# Tracing mutations in a minibinder against HflX

The starting design was a 63-residue minibinder that laid its fourth strand alongside a strand of its target, the GTPase HflX from an unclassified Candidatus Heimdallarchaeota. Every structure and outcome described here was computed, not measured.

Target sequence: MKSLKNLLFGKEFDKQVAFVGLQNAGKTTLVKHLKETPTEDSTTYVPTMGLSMERFSLGETEVIAADLGGQKSFRESFWKPLVEKSSAVCFVFDSADTAKVSEAGEVLETVLSWVHQNSTFLFLANKKDLENALALEEIIKQLGLKEKIKQRPHSFGVYQISALTGEGIEDSFEWLNEQLFKNKSTDVEKENN

Starting binder sequence: MKKKYEKYEFGGIEFYYDPEDDIFFKEKNPNAIAFYSKNTDLSNIPEKDREAFEKAKEAVKKQ

A model of the two together, with the target as the first chain:
Amino acid sequence: MKSLKNLLFGKEFDKQVAFVGLQNAGKTTLVKHLKETPTEDSTTYVPTMGLSMERFSLGETEVIAADLGGQKSFRESFWKPLVEKSSAVCFVFDSADTAKVSEAGEVLETVLSWVHQNSTFLFLANKKDLENALALEEIIKQLGLKEKIKQRPHSFGVYQISALTGEGIEDSFEWLNEQLFKNKSTDVEKENN
Amino acid sequence: MKKKYEKYEFGGIEFYYDPEDDIFFKEKNPNAIAFYSKNTDLSNIPEKDREAFEKAKEAVKKQ
């Protein structure tokens, strides 16, 4: 029996990075920093009505950005398979939208329940450029990030960034890249001759 | 109100441990933290950090 998931995603995406979070968290602006070098080689699409997603390739790595809060009815059909197949999941949080902290925390818990046990999790506290943005320690406290980490086998990066100004982006992506290649073995060089 | 953290260093690699929360972390700069716990799978940690993290966990257990 052919499943709809196989038709939409095809095969498992071992080298896929997902950027997820509530609508208006700044995911689109953030992924533009990733696109600048290889955009013409990428397959990019924006799904029609009810499904906000962008997809493109950076070499062998597929990058997907998806809005989770506005598509609650699609969580089991689209967002869960996307997250489960990703080698890294980057949760983008609006540090200045304090009214949505509770909703963001619920979505975050749901996403963490889907992240594959061998996958990397990166929390991006975006919009640090805004005057009313929460401090990093307050974000960790209000979202219970330490408690969520202790329940799981993942490594967790937590980075303050500004997609608008570019602050923190390079550092966070260097950490992400280090995690994506965390199992590269030095013994590969033993057959160098 | 500032929490006390224990520092463990092995082979030039540092880990901090918060005994109240039972959590390890690395600070790369003021705006970034990488968190680890006793439940973190070693294979999810960069190879260069694995030995130091194992030793830090063992040092905490001896307390």

Below, residues numbered above 100 are the target's, and all others are the binder's. Backbone hydrogen bonds joined binder Asn31, Ile33 and Phe35 to target Gln160, Val158 and Phe156. Phe35 also nestled among Ile140, Lys146, Ile149 and Val158. On one flank, Asp18 and Asp21 formed salt bridges with Lys146. On the other, a binder loop and helix met the target helix bearing Glu178, Gln179 and Lys182.

Each round mutated the incumbent, the best design up to that point.

## Round 1: N31Y/N44Y

Predicted affinity was far lower with N31Y/N44Y. Tyr31 kept the backbone pairing but lost the hydrogen bond to Lys128. Tyr44 lay against Asn118 and Pro153 through Ser155, giving up most of the asparagine's hydrogen bonds, and the Lys48 salt bridge to Glu178 disappeared. A bulky ring may have displaced this loop, although neither mutation was tested alone.

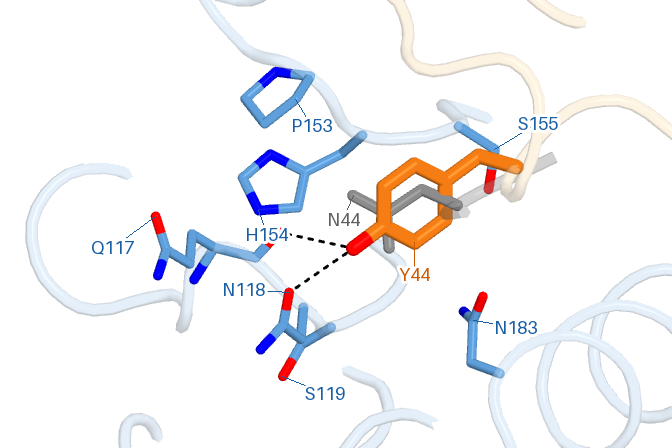
N44Y near target Gln117, Asn118 and Pro153 to Ser155, with the old side chain gray, the new one orange and target residues blue. Each close-up shows one of several predicted models, with close polar atoms joined by dashes; the text counts only contacts that most of the models share.

## Round 2: A32E/R50Q

A32E/R50Q was computed to be strongly unfavorable. On the fourth strand, Glu32 still touched Tyr159 but brought a negative charge close to Asp171. In the helix, Gln50 lost the arginine's hydrogen bonds to Lys182 and Asn183. Repulsion and a loosened helix could both have contributed.

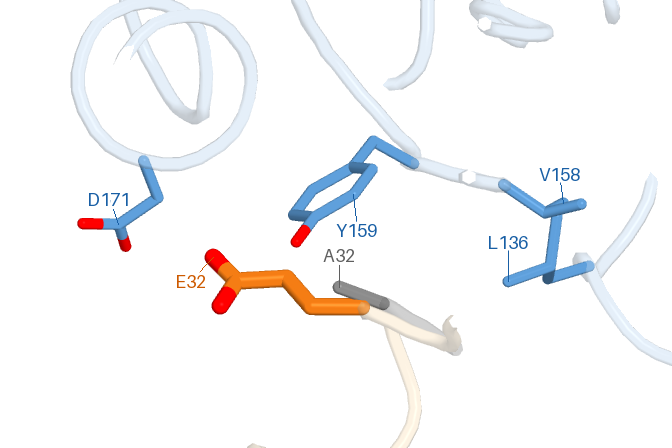
A32E beside target Tyr159 and Asp171.

## Round 3: A32K/A34K

A32K/A34K left predicted binding about the same. Lys32 formed a salt bridge with Asp171, and Lys34 rested on Trp175 as alanine had. Hydrogen bonds to Lys182 were lost elsewhere, perhaps cancelling the benefit of pairing opposite charges.

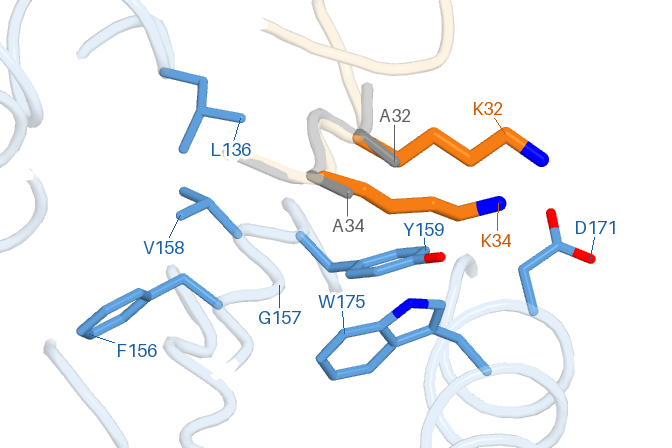
A32K/A34K with target Tyr159, Asp171 and Trp175.

## Round 4: D18N/I45K

D18N/I45K was predicted to impair binding severely. Neutral Asn18, on the second strand, could not keep the salt bridge to Lys146. In the loop, Lys45 reached Gln179 while neighboring Asn44 lost its bonds to the Gln117 and Pro153 backbones. Either disturbance might explain the decline.

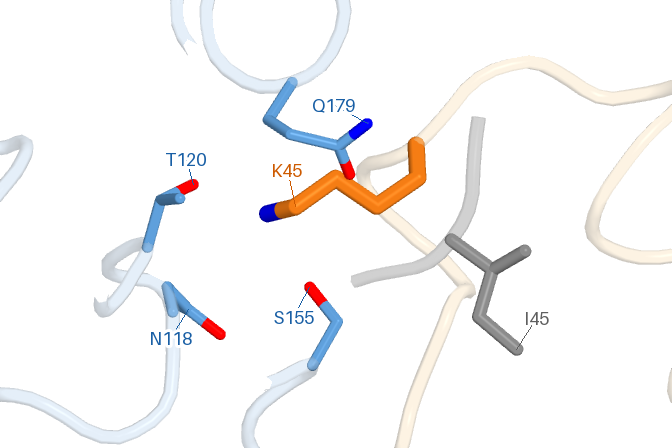
I45K near target Ser155 and Gln179.

## Round 5: N31Y/I45Q

N31Y/I45Q came out behind in the prediction. Tyr31 leaned on Lys128 in place of hydrogen bonding to it. Where Ile45 had only grazed Lys182, Gln45 pressed against it and bonded to Gln179, but Asn44 lost its bonds to Gln117, Pro153 and Ser155. The new contacts may have pulled the loop from a better position.

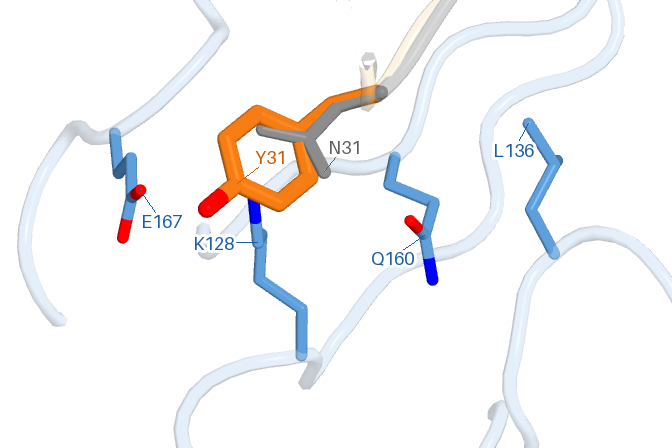
N31Y beside target Lys128 and Gln160.

## Round 6: I23V/A34L

Predicted affinity was higher with I23V/A34L, which became the incumbent. On the third strand, the smaller Val23 kept Lys146 and Lys150 but no longer reached Ile149. Leu34 spanned Tyr159 and Trp175, whereas alanine had met only Trp175, and Lys28 gained a hydrogen bond to Tyr159. Fuller hydrophobic coverage of these rings is a plausible cause, but the credit belongs to the pair.

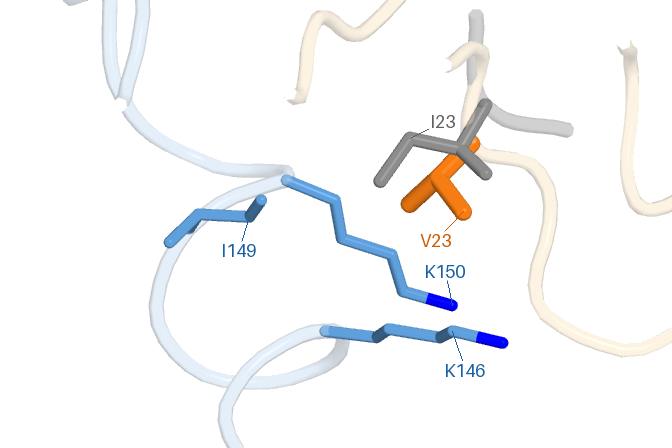
I23V with target Lys146, Ile149 and Lys150.

## Round 7: I13H/F35W

The predicted effect of I13H/F35W was negative. Position 13, on the second strand, made no lasting target contact in either form. Trp35 retained the phenylalanine's partners and added Leu145, while Ser37 and Asp41 lost contacts in the following loop. The larger ring may have crowded its pocket, or histidine may have unsettled the binder's fold.

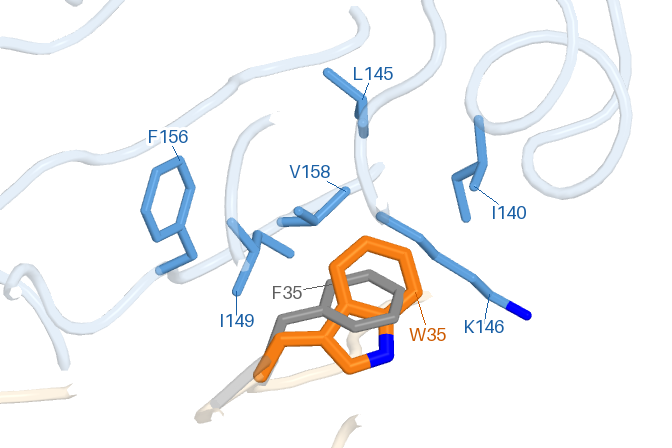
F35W among target Ile140, Leu145, Lys146, Ile149 and Val158.

## Round 8: N44I/K48P

N44I/K48P finished level with the incumbent in the prediction. Ile44 exchanged hydrogen bonding for packing against His154 and Ser155, and Pro48 gave up the helix's salt bridge to Glu178. Those polar interactions were apparently replaceable here, possibly helped by new ones such as Tyr5 bonding to Lys146.

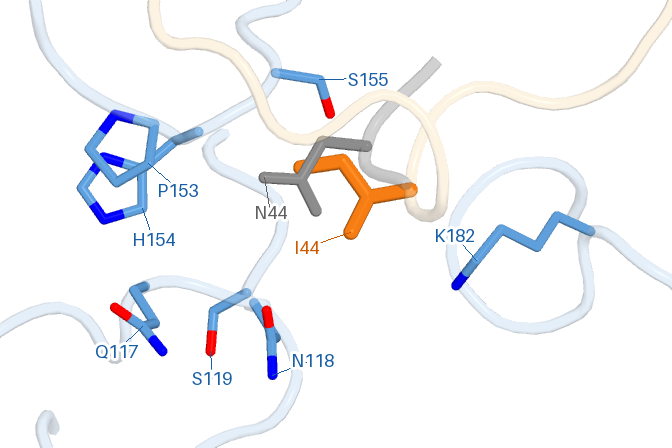
N44I near target His154, Ser155 and Lys182.

## Round 9: D21F/P46L

D21F/P46L was predicted to improve binding and was carried forward alongside I23V/A34L. Phe21 traded the salt bridge with Lys146 for packing across Lys146 and Glu147. In another loop, Leu46 settled against Glu178 and Gln179, which proline had only brushed. Long polar side chains have carbon-rich stems, and covering them may have helped at either site.

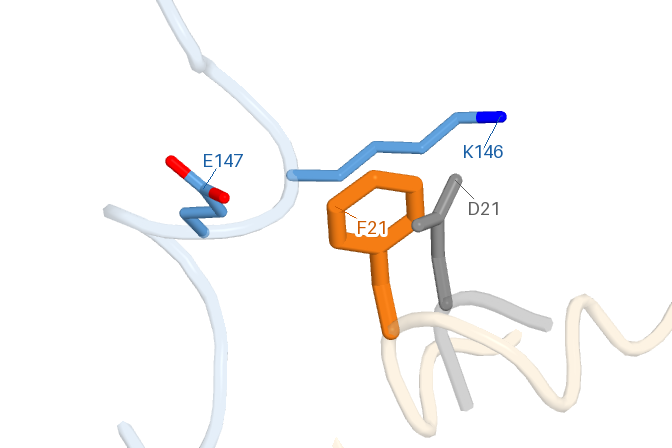
D21F beside target Lys146 and Glu147.

## Round 10: N39E/I45L

N39E/I45L was computed to be roughly neutral. In the loop, Glu39 stayed against Gln151 but lost the hydrogen bond to its backbone. Leu45, like isoleucine, scarcely met Ser155 and Lys182, so this conservative swap probably preserved the loop's shape.

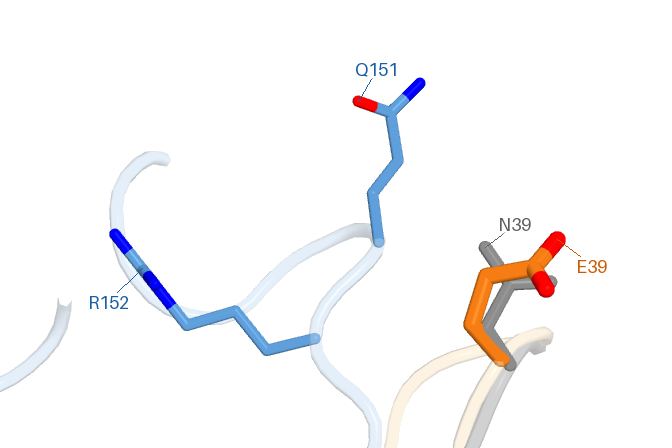
N39E near target Gln151 and Arg152.

## Round 11: E27I/F35Y

Predicted affinity hardly moved with E27I/F35Y. Position 27, on the third strand, had no persistent target partner before or after. Tyr35 kept the pocket contacts and backbone pairing and added packing against Phe156, suggesting that the site had room for a hydroxyl.

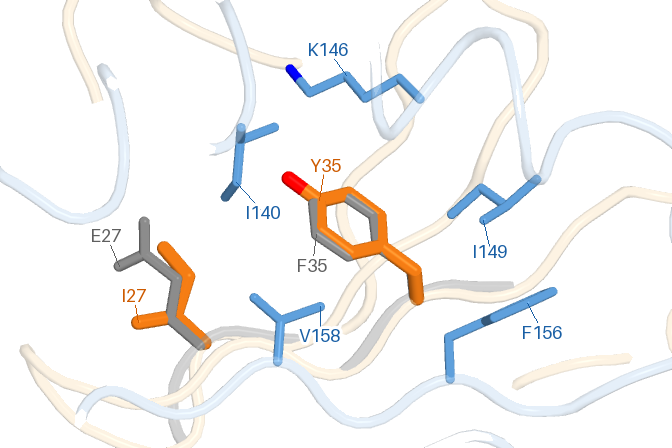
E27I/F35Y with target Ile140, Ile149, Phe156 and Val158.

## Round 12: Y5N/N31F

Y5N/N31F made little predicted difference. The shorter Asn5 lost its loop's hydrogen bond to Lys146. Phe31 replaced the bond to Lys128 with packing against Lys128 and Gln160 while keeping the backbone pairing. Neither lost bond seemed essential.

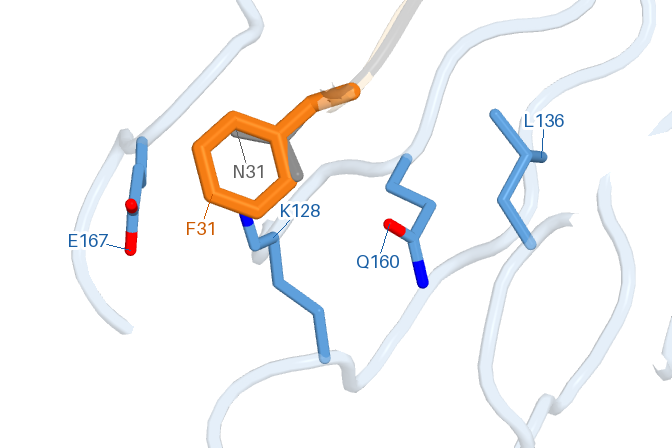
N31F beside target Lys128 and Gln160.

## Round 13: F21L/I45Y

F21L/I45Y was computed to be unfavorable. Leu21 kept the same partners as phenylalanine. Tyr45 bonded to Ser155 and Gln179 and reached Lys184 through Thr186, while Val23, Tyr36 and Ser43 lost contacts. Accommodating the ring may have shifted the binder at the expense of its existing fit.

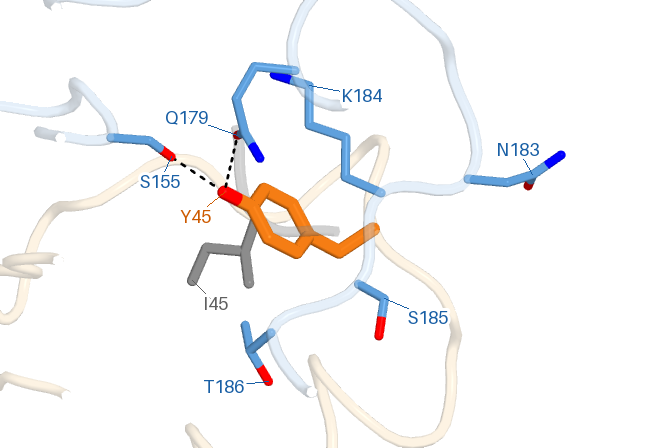
I45Y near target Ser155, Gln179 and Asn183 to Thr186, with the old binder laid onto the new pose.

## Round 14: N31Y/L46V

N31Y/L46V came out about even in the prediction. Tyr31 again lay against Lys128 and Gln160, and the shorter Val46 held Glu178 but not Gln179. This tolerance suggests that the partner mutations drove the losses in rounds 1 and 5, although the incumbent had since changed.

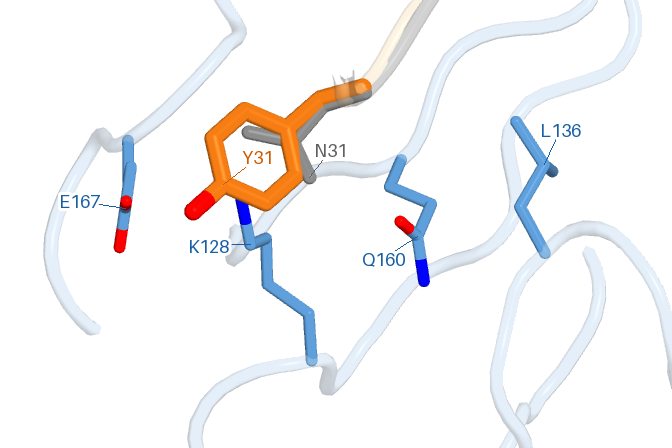
N31Y with target Lys128, Leu136, Gln160 and Glu167.

## Round 15: N31T/N39Y

The predicted effect of N31T/N39Y was negligible. Thr31 lost the bond to Lys128 but stayed paired with the Gln160 backbone. Tyr39 touched Gln151 without the asparagine's hydrogen bond. Neither loop position appeared to need an amide.

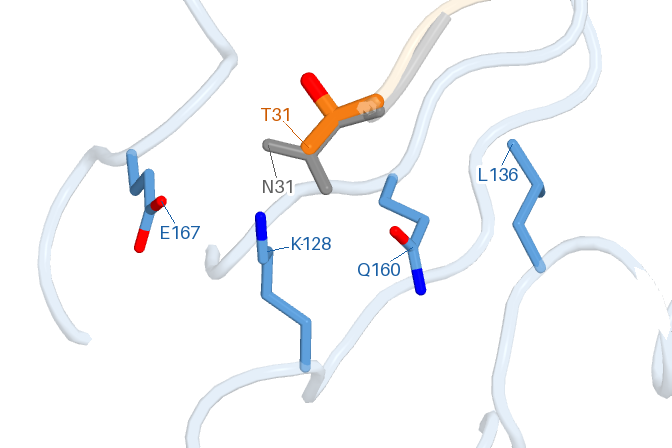
N31T near target Lys128 and Gln160.

## Round 16: N39F/L46M

With N39F/L46M, predicted affinity stayed about the same. Phe39 likewise kept only the packing against Gln151. Flexible Met46 covered Glu178 and Gln179 and extended to Lys182, consistent with a surface that accepts several nonpolar shapes.

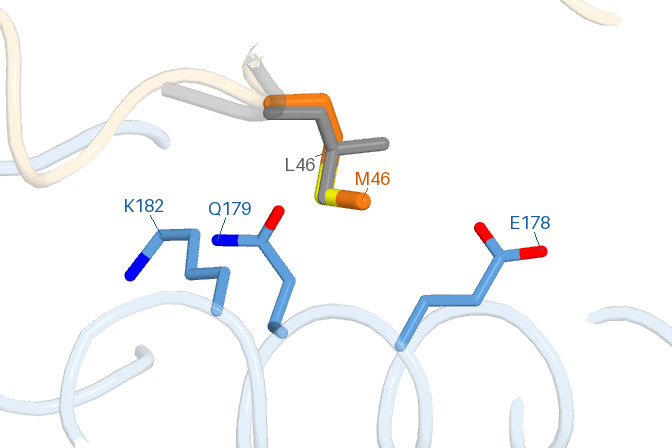
L46M beside target Glu178, Gln179 and Lys182.

## Round 17: F21Q/S37G

F21Q/S37G was predicted neither to improve nor to impair binding appreciably. Gln21 kept Lys146 but not Glu147. In the loop, Gly37 lost serine's packing and its bond to the Arg152 backbone, while Thr40 gained contact with Ser155. The contacts do not readily explain why these losses cost so little.

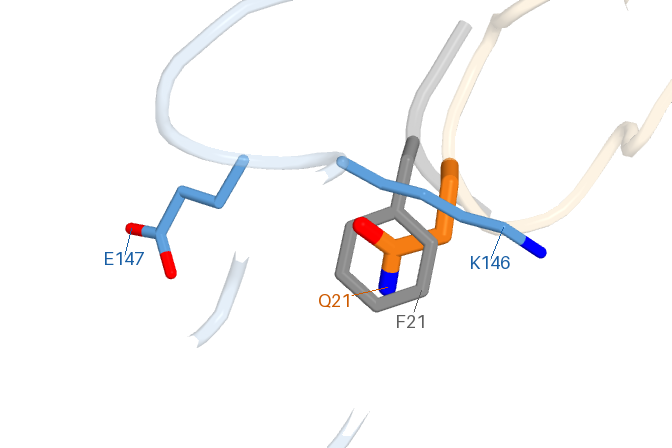
F21Q with target Lys146 and Glu147.

## Round 18: F21Y/L34F

F21Y/L34F was computed to be on a par with the incumbent. Tyr21 covered the same residues as phenylalanine. Phe34 added Gly157 to its partners Tyr159 and Trp175, but Lys28 lost its bond to Tyr159. Bulk beyond leucine seemed to offer no net gain.

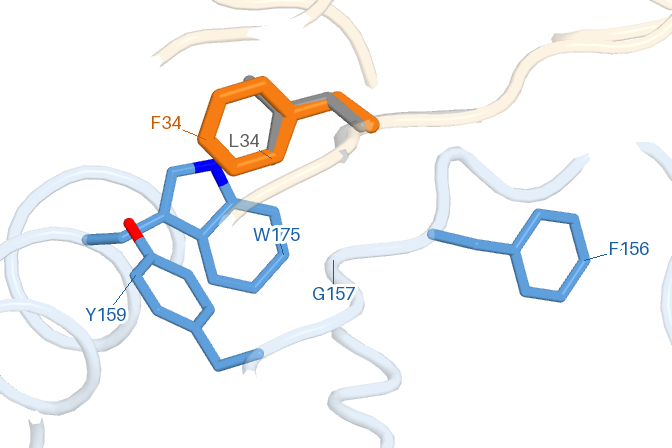
L34F among target Gly157, Tyr159 and Trp175.

## The resulting design

The best design was the round 9 incumbent, D21F/I23V/A34L/P46L. Its predicted affinity was higher than that of the start, and its interface was modelled with confidence.

Final binder sequence: MKKKYEKYEFGGIEFYYDPEFDVFFKEKNPNAILFYSKNTDLSNILEKDREAFEKAKEAVKKQ

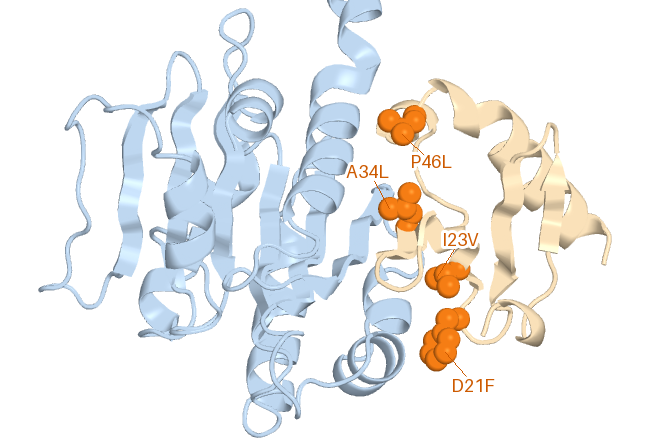
The whole final complex, with the target pale blue, the binder pale orange and side chains that differ from the start as orange spheres.

## What this target wants from a binder

The predictions favored keeping binder positions 31 to 35 paired by their backbone with target Phe156 to Gln160. Phenylalanine or tyrosine suited the pocket at 35, while the side chain at 31 could vary.

Around this core, they favored added packing: leucine at 34 over Tyr159 and Trp175, together with valine at 23, and phenylalanine at 21 over Lys146 and Glu147, together with leucine at 46 against Glu178 and Gln179. Phenylalanine at 34, valine or methionine at 46, and tyrosine or even glutamine at 21 were tolerated.

Because mutations came in pairs, the cautions are inferences. The predictions favored retaining Asp18 opposite Lys146 and Arg50 near Asn183, and avoiding an acid at 32 beside Asp171, tryptophan at 35 and tyrosine at 44. At 45 they favored isoleucine or leucine with little target contact: every design that reached from there to Gln179, whether with lysine, glutamine or tyrosine, had lower predicted affinity.